Antibody Fv design against a Lachnospiraceae HPr domain-containing protein

The surface that this antibody Fv covered on its target, an HPr domain-containing protein from Lachnospiraceae, centred on a helix with exposed phenylalanine and leucine side chains. Around this hydrophobic patch lay a more polar rim, formed by a strand, a second helix and nearby loops. Nothing was measured in a lab: the structures were predicted, and each effect was judged from the computed interface.

Target sequence: METVKISIPDSEAVNDFVNKTSSFSFDLNLGRGSRIVDAKSFLGVLFLGIGNVCDLSAPKEYMHLVEEKLGEYVVKSASKAS

Starting design: VH: EVQLVESGGGLVQPGGSLRLSCAASGFTSGVALLNWVRQAPGKGLEWVSYILTYDDTIYYADSVKGRFTISRDNAKNSLYLQMNSLRAEDTAVYYCARFGMSEEDSGISAHWGQGTLVTVSS VL: DIQLTQSPSSLSASVGDRVTITCQASQDIERFLNWYQQKPGKAPKLLIYDARYLVTGVPSRFSGSGSGTDFTFTISSLQPEDIATYYCQQLTPNGPFTFGGGTKVEIK

Predicted structure:
């Protein structure tokens, strides 16, 4: 399992995100701190993910598909926040 | 002690109006999905409307669009349903329900009020 | 609107029996489905979310499965306190939610 940082800014983005994660045949998890939800769960992503930077976890062999399909939500290595 | 308490139900004539309130207490801050769900006497559950507390996204059942308005007051931890142009088929017990992250784990929790009866009759 | 058809509308079973309830959606709803228990005179209680996740504190004899259009709710060993009506609900994003018609479960 590998992780990538993602940001989901609003409820429209949650809908788009979950529609995309639901198209994958493999399991994905969304984490923030000690909390982890199924990244295919509408309610889980809505309540844990909206408006926060989260860890999206997927199998290493599929991470390239995740970054390709969900690239707009991937937080780039940023030198500007803080 | 998480609590949801509905009020504002009663008897009203067809074409009339009522405003339902749902007071929430004991919840921590967090994104929530606030719902109105109704149940006509002897019938099943019918979803009416929701509002998302993050950005106030709202949806209505087709049966109530244009007649009912959901709203909330964050400062008072209250949810409202303004019901206009009431019809006999709106007769039901109305529940408010709050969906959010569980306080205990990474799961989802839901809390419901006791319900308030609305009767629309001549 | 997305319609949900629950089967059966009612059933009668003995304590200890395995009980199965189905919910069929009029279109693909992926896993956007919840299951509720409602006892007479009470508000509904959420048992299962996203087709398969058990709410904390709900007994492990309750389970759910399915995706797409066909969903199953199971009580592995019926208990007297499980007398209730059970509802499915779809929560597909970007739209209104809907409930199934309910399944009344009774003890023989």
């Amino acid at each position: 399992m590998e992780t990538v940082k993602i940001s989901i800014p609003d409820s429209e983005a949650v809908n788009d995100f979950v529609n995309k994660t639901s198209s994958f045949s493999f399991d994905l998890n969304l984490g923030r701190g000690s909390r982890i939800v199924d990244a295919k769960s509408f309610l889980g992503v809505l309540f844990l993910g909206i408006g926060n930077v989260c860890d999206l976890s997927a199998p290493k062999e599929y991470m390239h598909l995740v970054e390709e399909k969900l690239g707009e939500y991937v937080v780039k290595s940023a030198s500007k926040a803080s | 002690e998480v609590q949801l308490v509905e009020s504002g139900g009663g008897l009203v004539q067809p074409g009339g109006s009522l405003r339902l309130s749902c007071a929430a207490s004991g919840f921590t801050s967090g994104v929530a999905l606030l719902n109105w769900v109704r149940q006509a006497p002897g019938k099943g559950l019918e979803w009416v409307s929701y509002i998302l507390t993050y950005d106030d996204t709202i949806y209505y059942a087709d049966s109530v669009k244009g007649r009912f308005t959901i709203s909330r007051d964050n400062a008072k931890n209250s949810l409202y349903l303004q019901m206009n142009s009431l019809r006999a088929e709106d007769t039901a017990v109305y529940y408010c329900a709050r969906f959010g992250m569980s306080e205990e784990d990474s799961g989802i929790s839901a809390h419901w009020g006791q319900g308030t009866l609305v009767t629309v009759s001549s | 609107d997305i319609q949900l058809t629950q089967s059966p509308s009612s059933l009668s079973a003995s304590v200890g029996d395995r009980v199965t309830i189905t919910c069929q959606a009029s279109q693909d709803i992926e896993r956007f489905l919840n299951w509720y228990q409602q006892k007479p005179g009470k508000a509904p209680k959420l048992l299962i979310y996203d087709a398969r996740y058990l709410v904390t504190g709900v007994p492990s004899r309750f389970s759910g499965s399915g995706s797409g259009t066909d969903f199953t709710f199971t009580i592995s060993s019926l208990q007297p306190e499980d007398i209730a009506t059970y509802y499915c609900q779809q929560l597909t994003p970007n739209g209104p939610f809907t409930f199934g018609g309910g399944t009344k479960v009774e003890i023989k």

Binder residues are marked HC (heavy chain) or LC (light chain), and unmarked residues belong to the target. Numbering is sequential along each chain. Every trial began from the template, the best design up to that point.

Trial 1 combined HC Asp55His and HC Ser102Gln. The aspartate, in CDR-H2, had hydrogen-bonded to the side chain and backbone of Ser11, while the serine, in CDR-H3, had bonded to Arg35 through its own backbone. Predicted affinity fell. The glutamine kept that backbone bond, but the histidine lay against Ile50, and HC Tyr54 lost its contacts with Pro9, Ile50 and Gly51. The disturbance in CDR-H2 seemed the likelier cause.

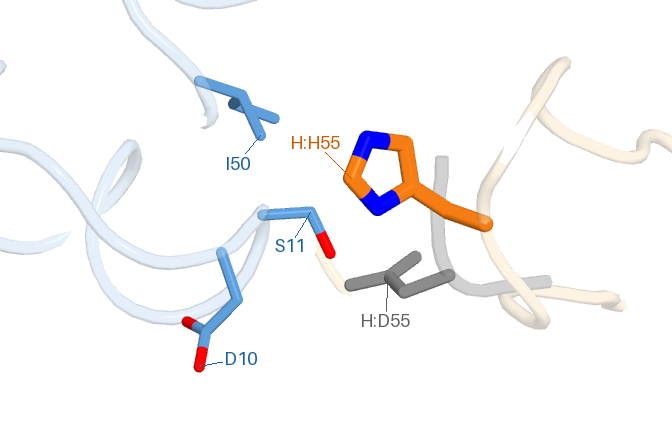
HC Asp55His beside Asp10, Ser11 and Ile50, with the old side chain gray, the new one orange and target residues blue. These views use one predicted model apiece and draw its polar contacts as dashes; the text goes by what most predictions agree on, which may be fewer bonds.

Trial 2 paired HC Ser102Thr with HC Ser106His. Both serines had touched Arg35, and the second had also packed against Ile36 and bonded to its backbone. The variant scored about level with the template and was not kept. The threonine only grazed Arg35 and the histidine found no lasting partner, suggesting that these rim contacts contributed little.

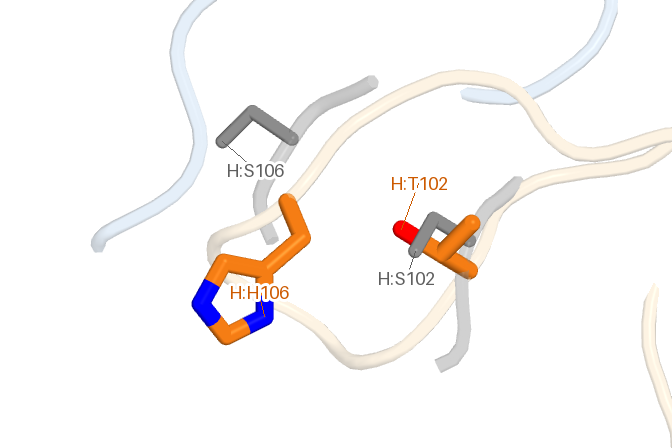
HC Ser102Thr and HC Ser106His, with the old binder laid onto the new pose.

Trial 3 made HC Phe99Leu in CDR-H3 and LC Asn94Thr in CDR-L3. The phenylalanine had rested on Phe47, and the asparagine had hydrogen-bonded to Asn15. The calculation favored the pair, which entered the template. The leucine reached both Leu43 and Phe47, while the threonine merely brushed Asn15. LC Tyr49 and LC Asp50 gained contacts on the central helix, though one bond to Ser11 and a contact with Val18 were lost. A smaller hydrophobic side chain may have let the helix settle closer, but neither change was tested alone.

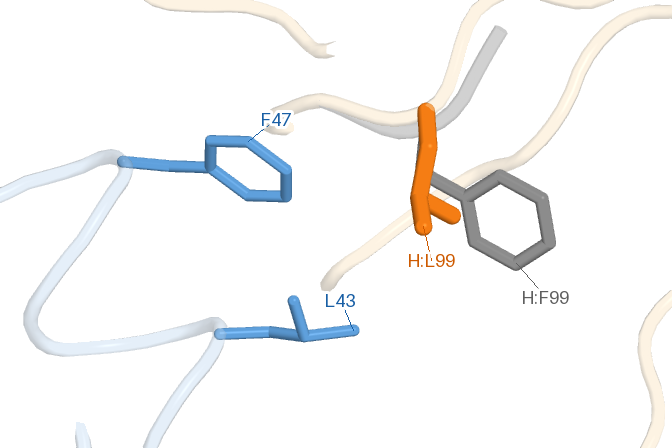
HC Phe99Leu with Leu43 and Phe47.

Trial 4 introduced HC Leu99Arg and LC Leu91Ile. The first leucine had contacted Leu43 and Phe47, and the second had just reached Phe42. Predicted affinity fell sharply. The isoleucine packed against Leu43, while the arginine retained only Phe47. Burying a charge against the hydrophobic patch was the probable cost.

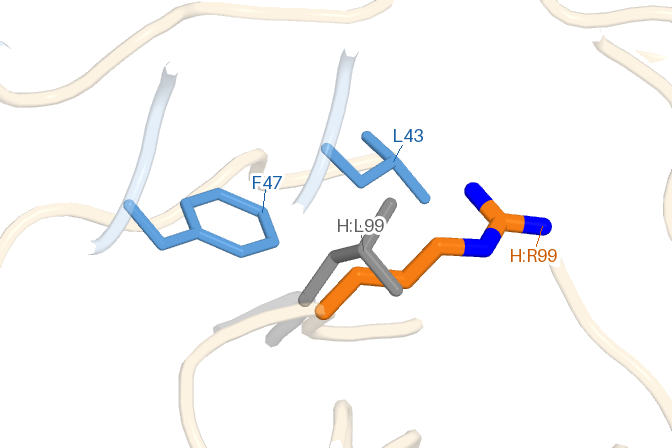
HC Leu99Arg with Leu43 and Phe47.

Trial 5 tested LC Thr94Ser, where the threonine had made glancing contact with Asn15. Predicted affinity hardly moved, and the template stayed. The serine skimmed Glu12, and HC Met101 lost its packing against Arg35. The threonine's methyl group apparently mattered little at this edge.

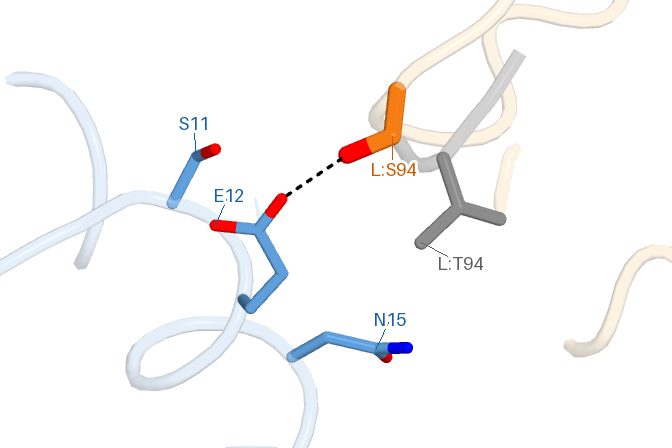
LC Thr94Ser near Ser11, Glu12 and Asn15.

Trial 6 made HC Ala32Val in CDR-H1, at an alanine that had scarcely touched Phe47. The calculation was indifferent, and the change was dropped. Valine made the same marginal contact, so its extra bulk seemingly added no useful packing.

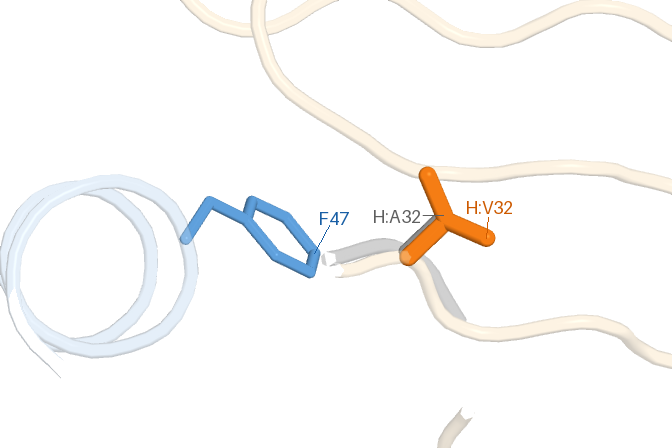
HC Ala32Val near Phe47.

Trial 7 introduced HC Ile108Phe in CDR-H3, where the isoleucine had lain against Leu43 and Phe47. It scored about the same as the template and was not adopted. The ring kept both partners and added Gly44, and hydrogen bonds formed elsewhere to Ser11 and Ser22. However, LC Tyr49 lost Leu43 and LC Asp50 lost Phe42, so gains and losses may have cancelled.

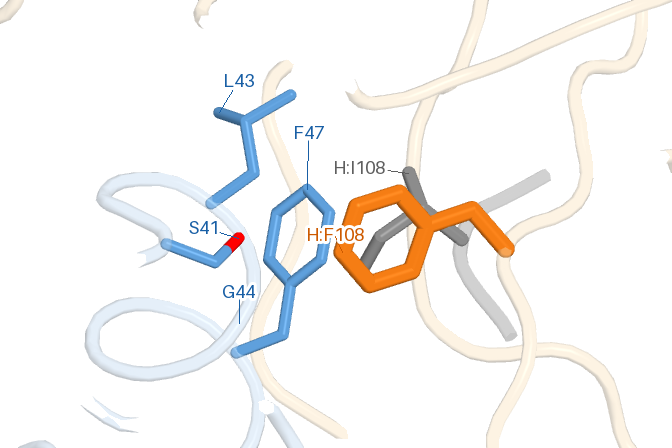
HC Ile108Phe with Ser41, Leu43, Gly44 and Phe47.

Trial 8 combined HC Gly100Met, at a glycine just within reach of Phe47, with HC Ile108Thr, at the isoleucine spanning Leu43 and Phe47. The pair was predicted neither to stabilize nor to destabilize the complex, and the template stood. The methionine only grazed Phe47, while the threonine held Phe47 but not Leu43. Together with the previous trial, this suggested latitude in side-chain size at HC position 108.

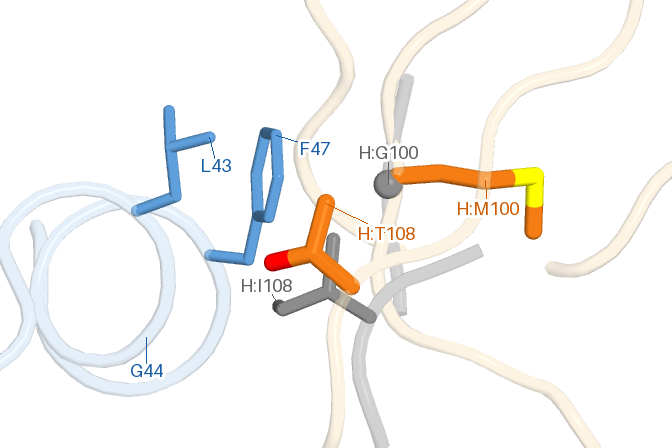
HC Gly100Met and HC Ile108Thr with Leu43, Gly44 and Phe47.

Trial 9 paired HC Val31Gln with LC Asp50Phe. The valine had covered Phe47 and Ile50, and the aspartate had hydrogen-bonded to Ser41 and the backbone of Phe42 and Leu43. The calculation strongly disfavored the variant. No reliable pose emerged, so its contacts were unknown. Aspartate suits the exposed backbone amides at the start of a helix, which phenylalanine cannot satisfy, but a polar glutamine on the hydrophobic patch could also have hurt.

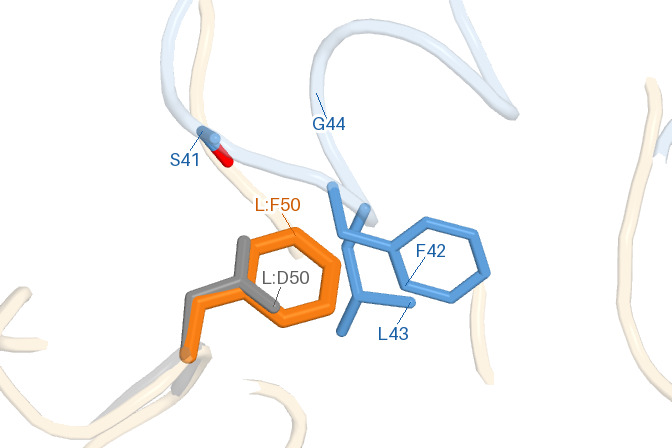
LC Asp50Phe laid onto the earlier design's pose, beside Ser41, Phe42, Leu43 and Gly44.

Trial 10 made HC Leu33Pro and HC Ser106Thr. The leucine had sat against Leu46 and Phe47, and the serine had contacted Arg35 and the Ile36 backbone. The design scored far below the template and could not be placed on the target with confidence. Since HC position 106 had tolerated histidine, suspicion fell on the proline, which may have removed central packing and distorted CDR-H1.

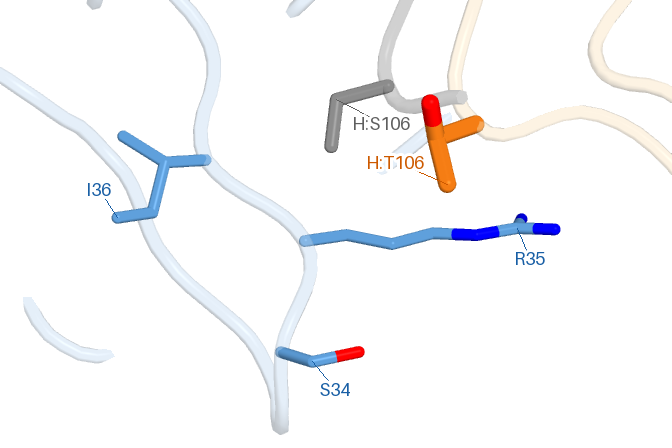
HC Ser106Thr beside Ser34, Arg35 and Ile36.

Trial 11 combined HC Tyr54Ser and HC Gly100Ala. The tyrosine had bonded to the Pro9 backbone and covered Ile50 and Gly51, whereas the glycine had only skimmed Phe47. The changes were predicted to destabilize the complex. Serine hardly reached Ile50, alanine added no packing, and HC Val31 and HC Leu99 each lost a hydrophobic contact. Because HC position 100 had accepted methionine, removal of the tyrosine was the likelier cause.

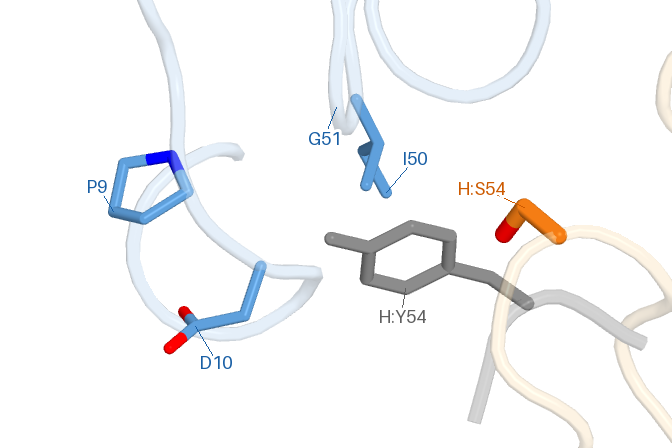
HC Tyr54Ser with Pro9, Asp10, Ile50 and Gly51.

Trial 12 tested LC Glu30Arg in CDR-L1, where the glutamate had hydrogen-bonded to Asn19. Predicted affinity rose, and the change was carried forward. The arginine lay against Ser22, LC Arg31 formed a salt bridge with Asp38, and LC Phe32 regained Val18, although some packing on Leu43 and Val37 was lost. The benefit may have come from a better seating of the whole loop, since the new arginine made no salt bridge itself.

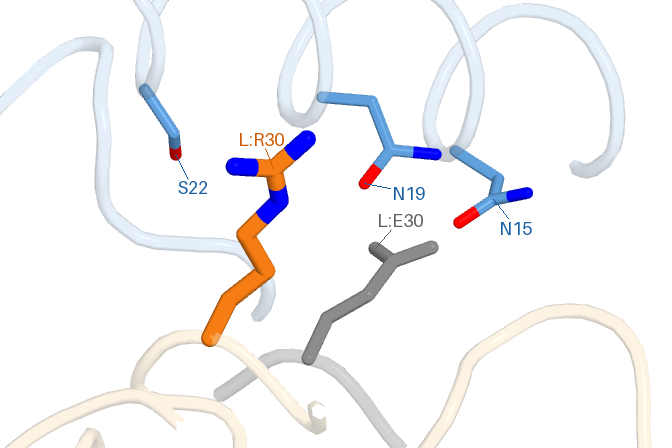
LC Glu30Arg near Asn15, Asn19 and Ser22.

Trial 13 paired HC Ser109Lys with LC Phe32Trp. The serine had lacked a steady target partner, and the phenylalanine had touched Val18 and Phe42. Predicted to stabilize the complex, both changes joined the template. The lysine made no lasting contact, while the tryptophan kept both partners, added Asn19 and hydrogen-bonded to the Lys40 backbone. LC Phe97 gained Phe42, and LC Arg52 replaced LC Arg31 in the salt bridge to Asp38. The indole's larger face and NH donor offered a plausible reason, though an indirect effect of the lysine remained possible.

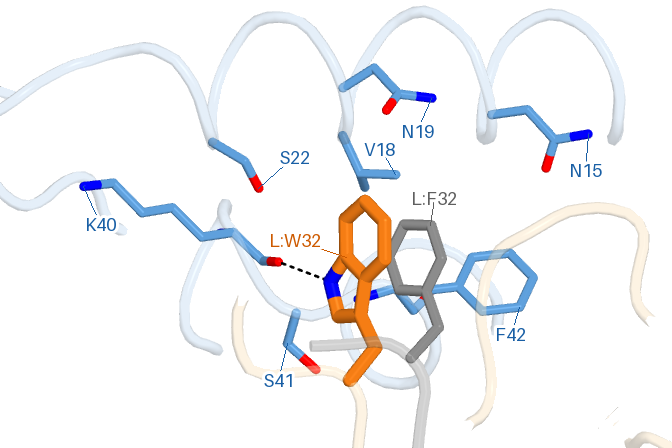
LC Phe32Trp among target residues including Val18, Asn19, Lys40 and Phe42.

Trial 14 made HC Val31Pro and HC Leu33Tyr. Both old residues had touched Phe47, with the valine also on Ile50 and the leucine on Leu46. Predicted affinity dropped steeply. The new residues kept those partners and the tyrosine added Leu43, so local contacts did not explain the result. Losses elsewhere, at Ser11, Val18 and Arg35, hinted that a stiffer, bulkier CDR-H1 had shifted the fit.

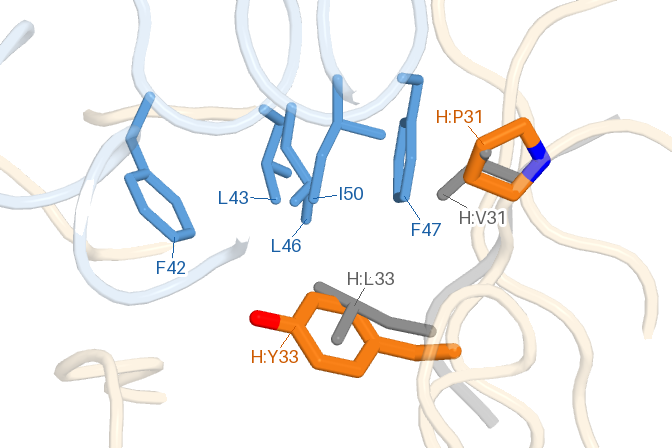
HC Val31Pro and HC Leu33Tyr with Phe42, Leu43, Leu46, Phe47 and Ile50.

Trial 15 introduced LC Pro93Arg and LC Thr94Arg. The proline had nestled against Asn15 and Phe42, and the threonine had brushed Asn15. This variant scored below the template. Both arginines made only glancing contacts, and LC Phe97 lost Phe42. Looser packing around Phe42 was the likely cost.

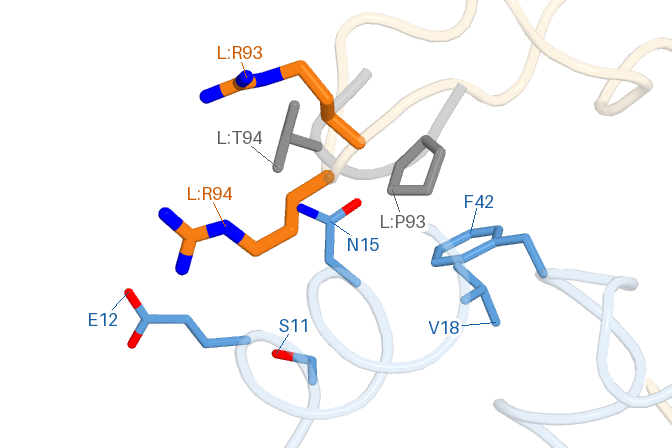
LC Pro93Arg and LC Thr94Arg near Ser11, Glu12, Asn15, Val18 and Phe42.

Trial 16 tested LC Trp32His, where the tryptophan had engaged Val18, Asn19, Phe42 and the Lys40 backbone. The calculation disfavored it. Histidine retained only Phe42, which supported the idea that a large ring was needed to span the two helices.

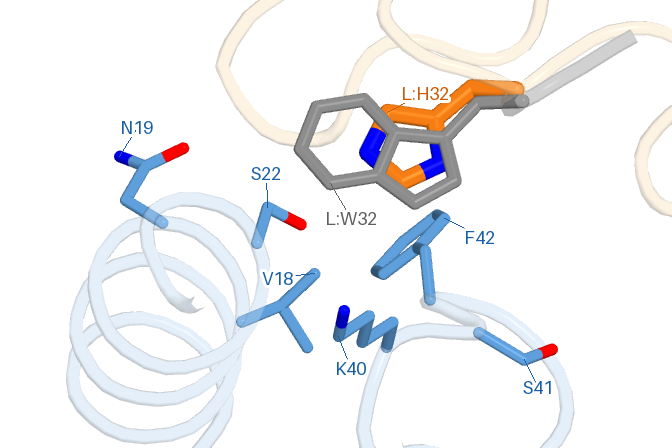
LC Trp32His with Val18, Asn19, Ser22, Lys40, Ser41 and Phe42.

The best design came from trial 13 and scored far above the start, with a confidently predicted interface. It carried HC Phe99Leu, HC Ser109Lys, LC Glu30Arg, LC Phe32Trp and LC Asn94Thr.

Final design: VH: EVQLVESGGGLVQPGGSLRLSCAASGFTSGVALLNWVRQAPGKGLEWVSYILTYDDTIYYADSVKGRFTISRDNAKNSLYLQMNSLRAEDTAVYYCARLGMSEEDSGIKAHWGQGTLVTVSS VL: DIQLTQSPSSLSASVGDRVTITCQASQDIRRWLNWYQQKPGKAPKLLIYDARYLVTGVPSRFSGSGSGTDFTFTISSLQPEDIATYYCQQLTPTGPFTFGGGTKVEIK

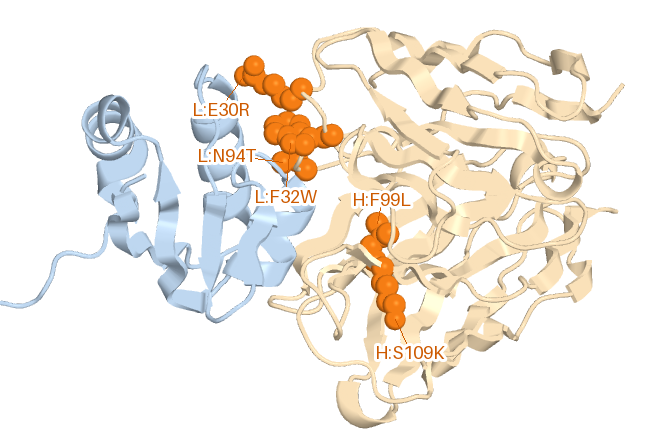
The whole final complex, with the target pale blue, the binder pale orange and side chains that differ from the start as orange spheres.

Overall, the predictions favored covering Leu43, Leu46, Phe47 and Ile50 with moderately sized hydrophobic side chains, notably HC Val31, HC Leu33 and HC Leu99. Around that core they preferred large aromatics able to bond to the target backbone, HC Tyr54 and LC Trp32, and small acceptors, HC Asp55 at Ser11 and LC Asp50 at Ser41. They also favored LC Pro93 against Phe42, and arginine over glutamate at LC position 30. HC positions 32, 100, 102, 106 and 108 tolerated some substitution without gain. The choices to avoid, mostly inferred from paired changes, were charge at HC position 99, polar, bulky or proline replacements at HC positions 31 and 33, rings in place of the two aspartates, arginines at LC positions 93 and 94, and smaller side chains in place of HC Tyr54 or LC Trp32.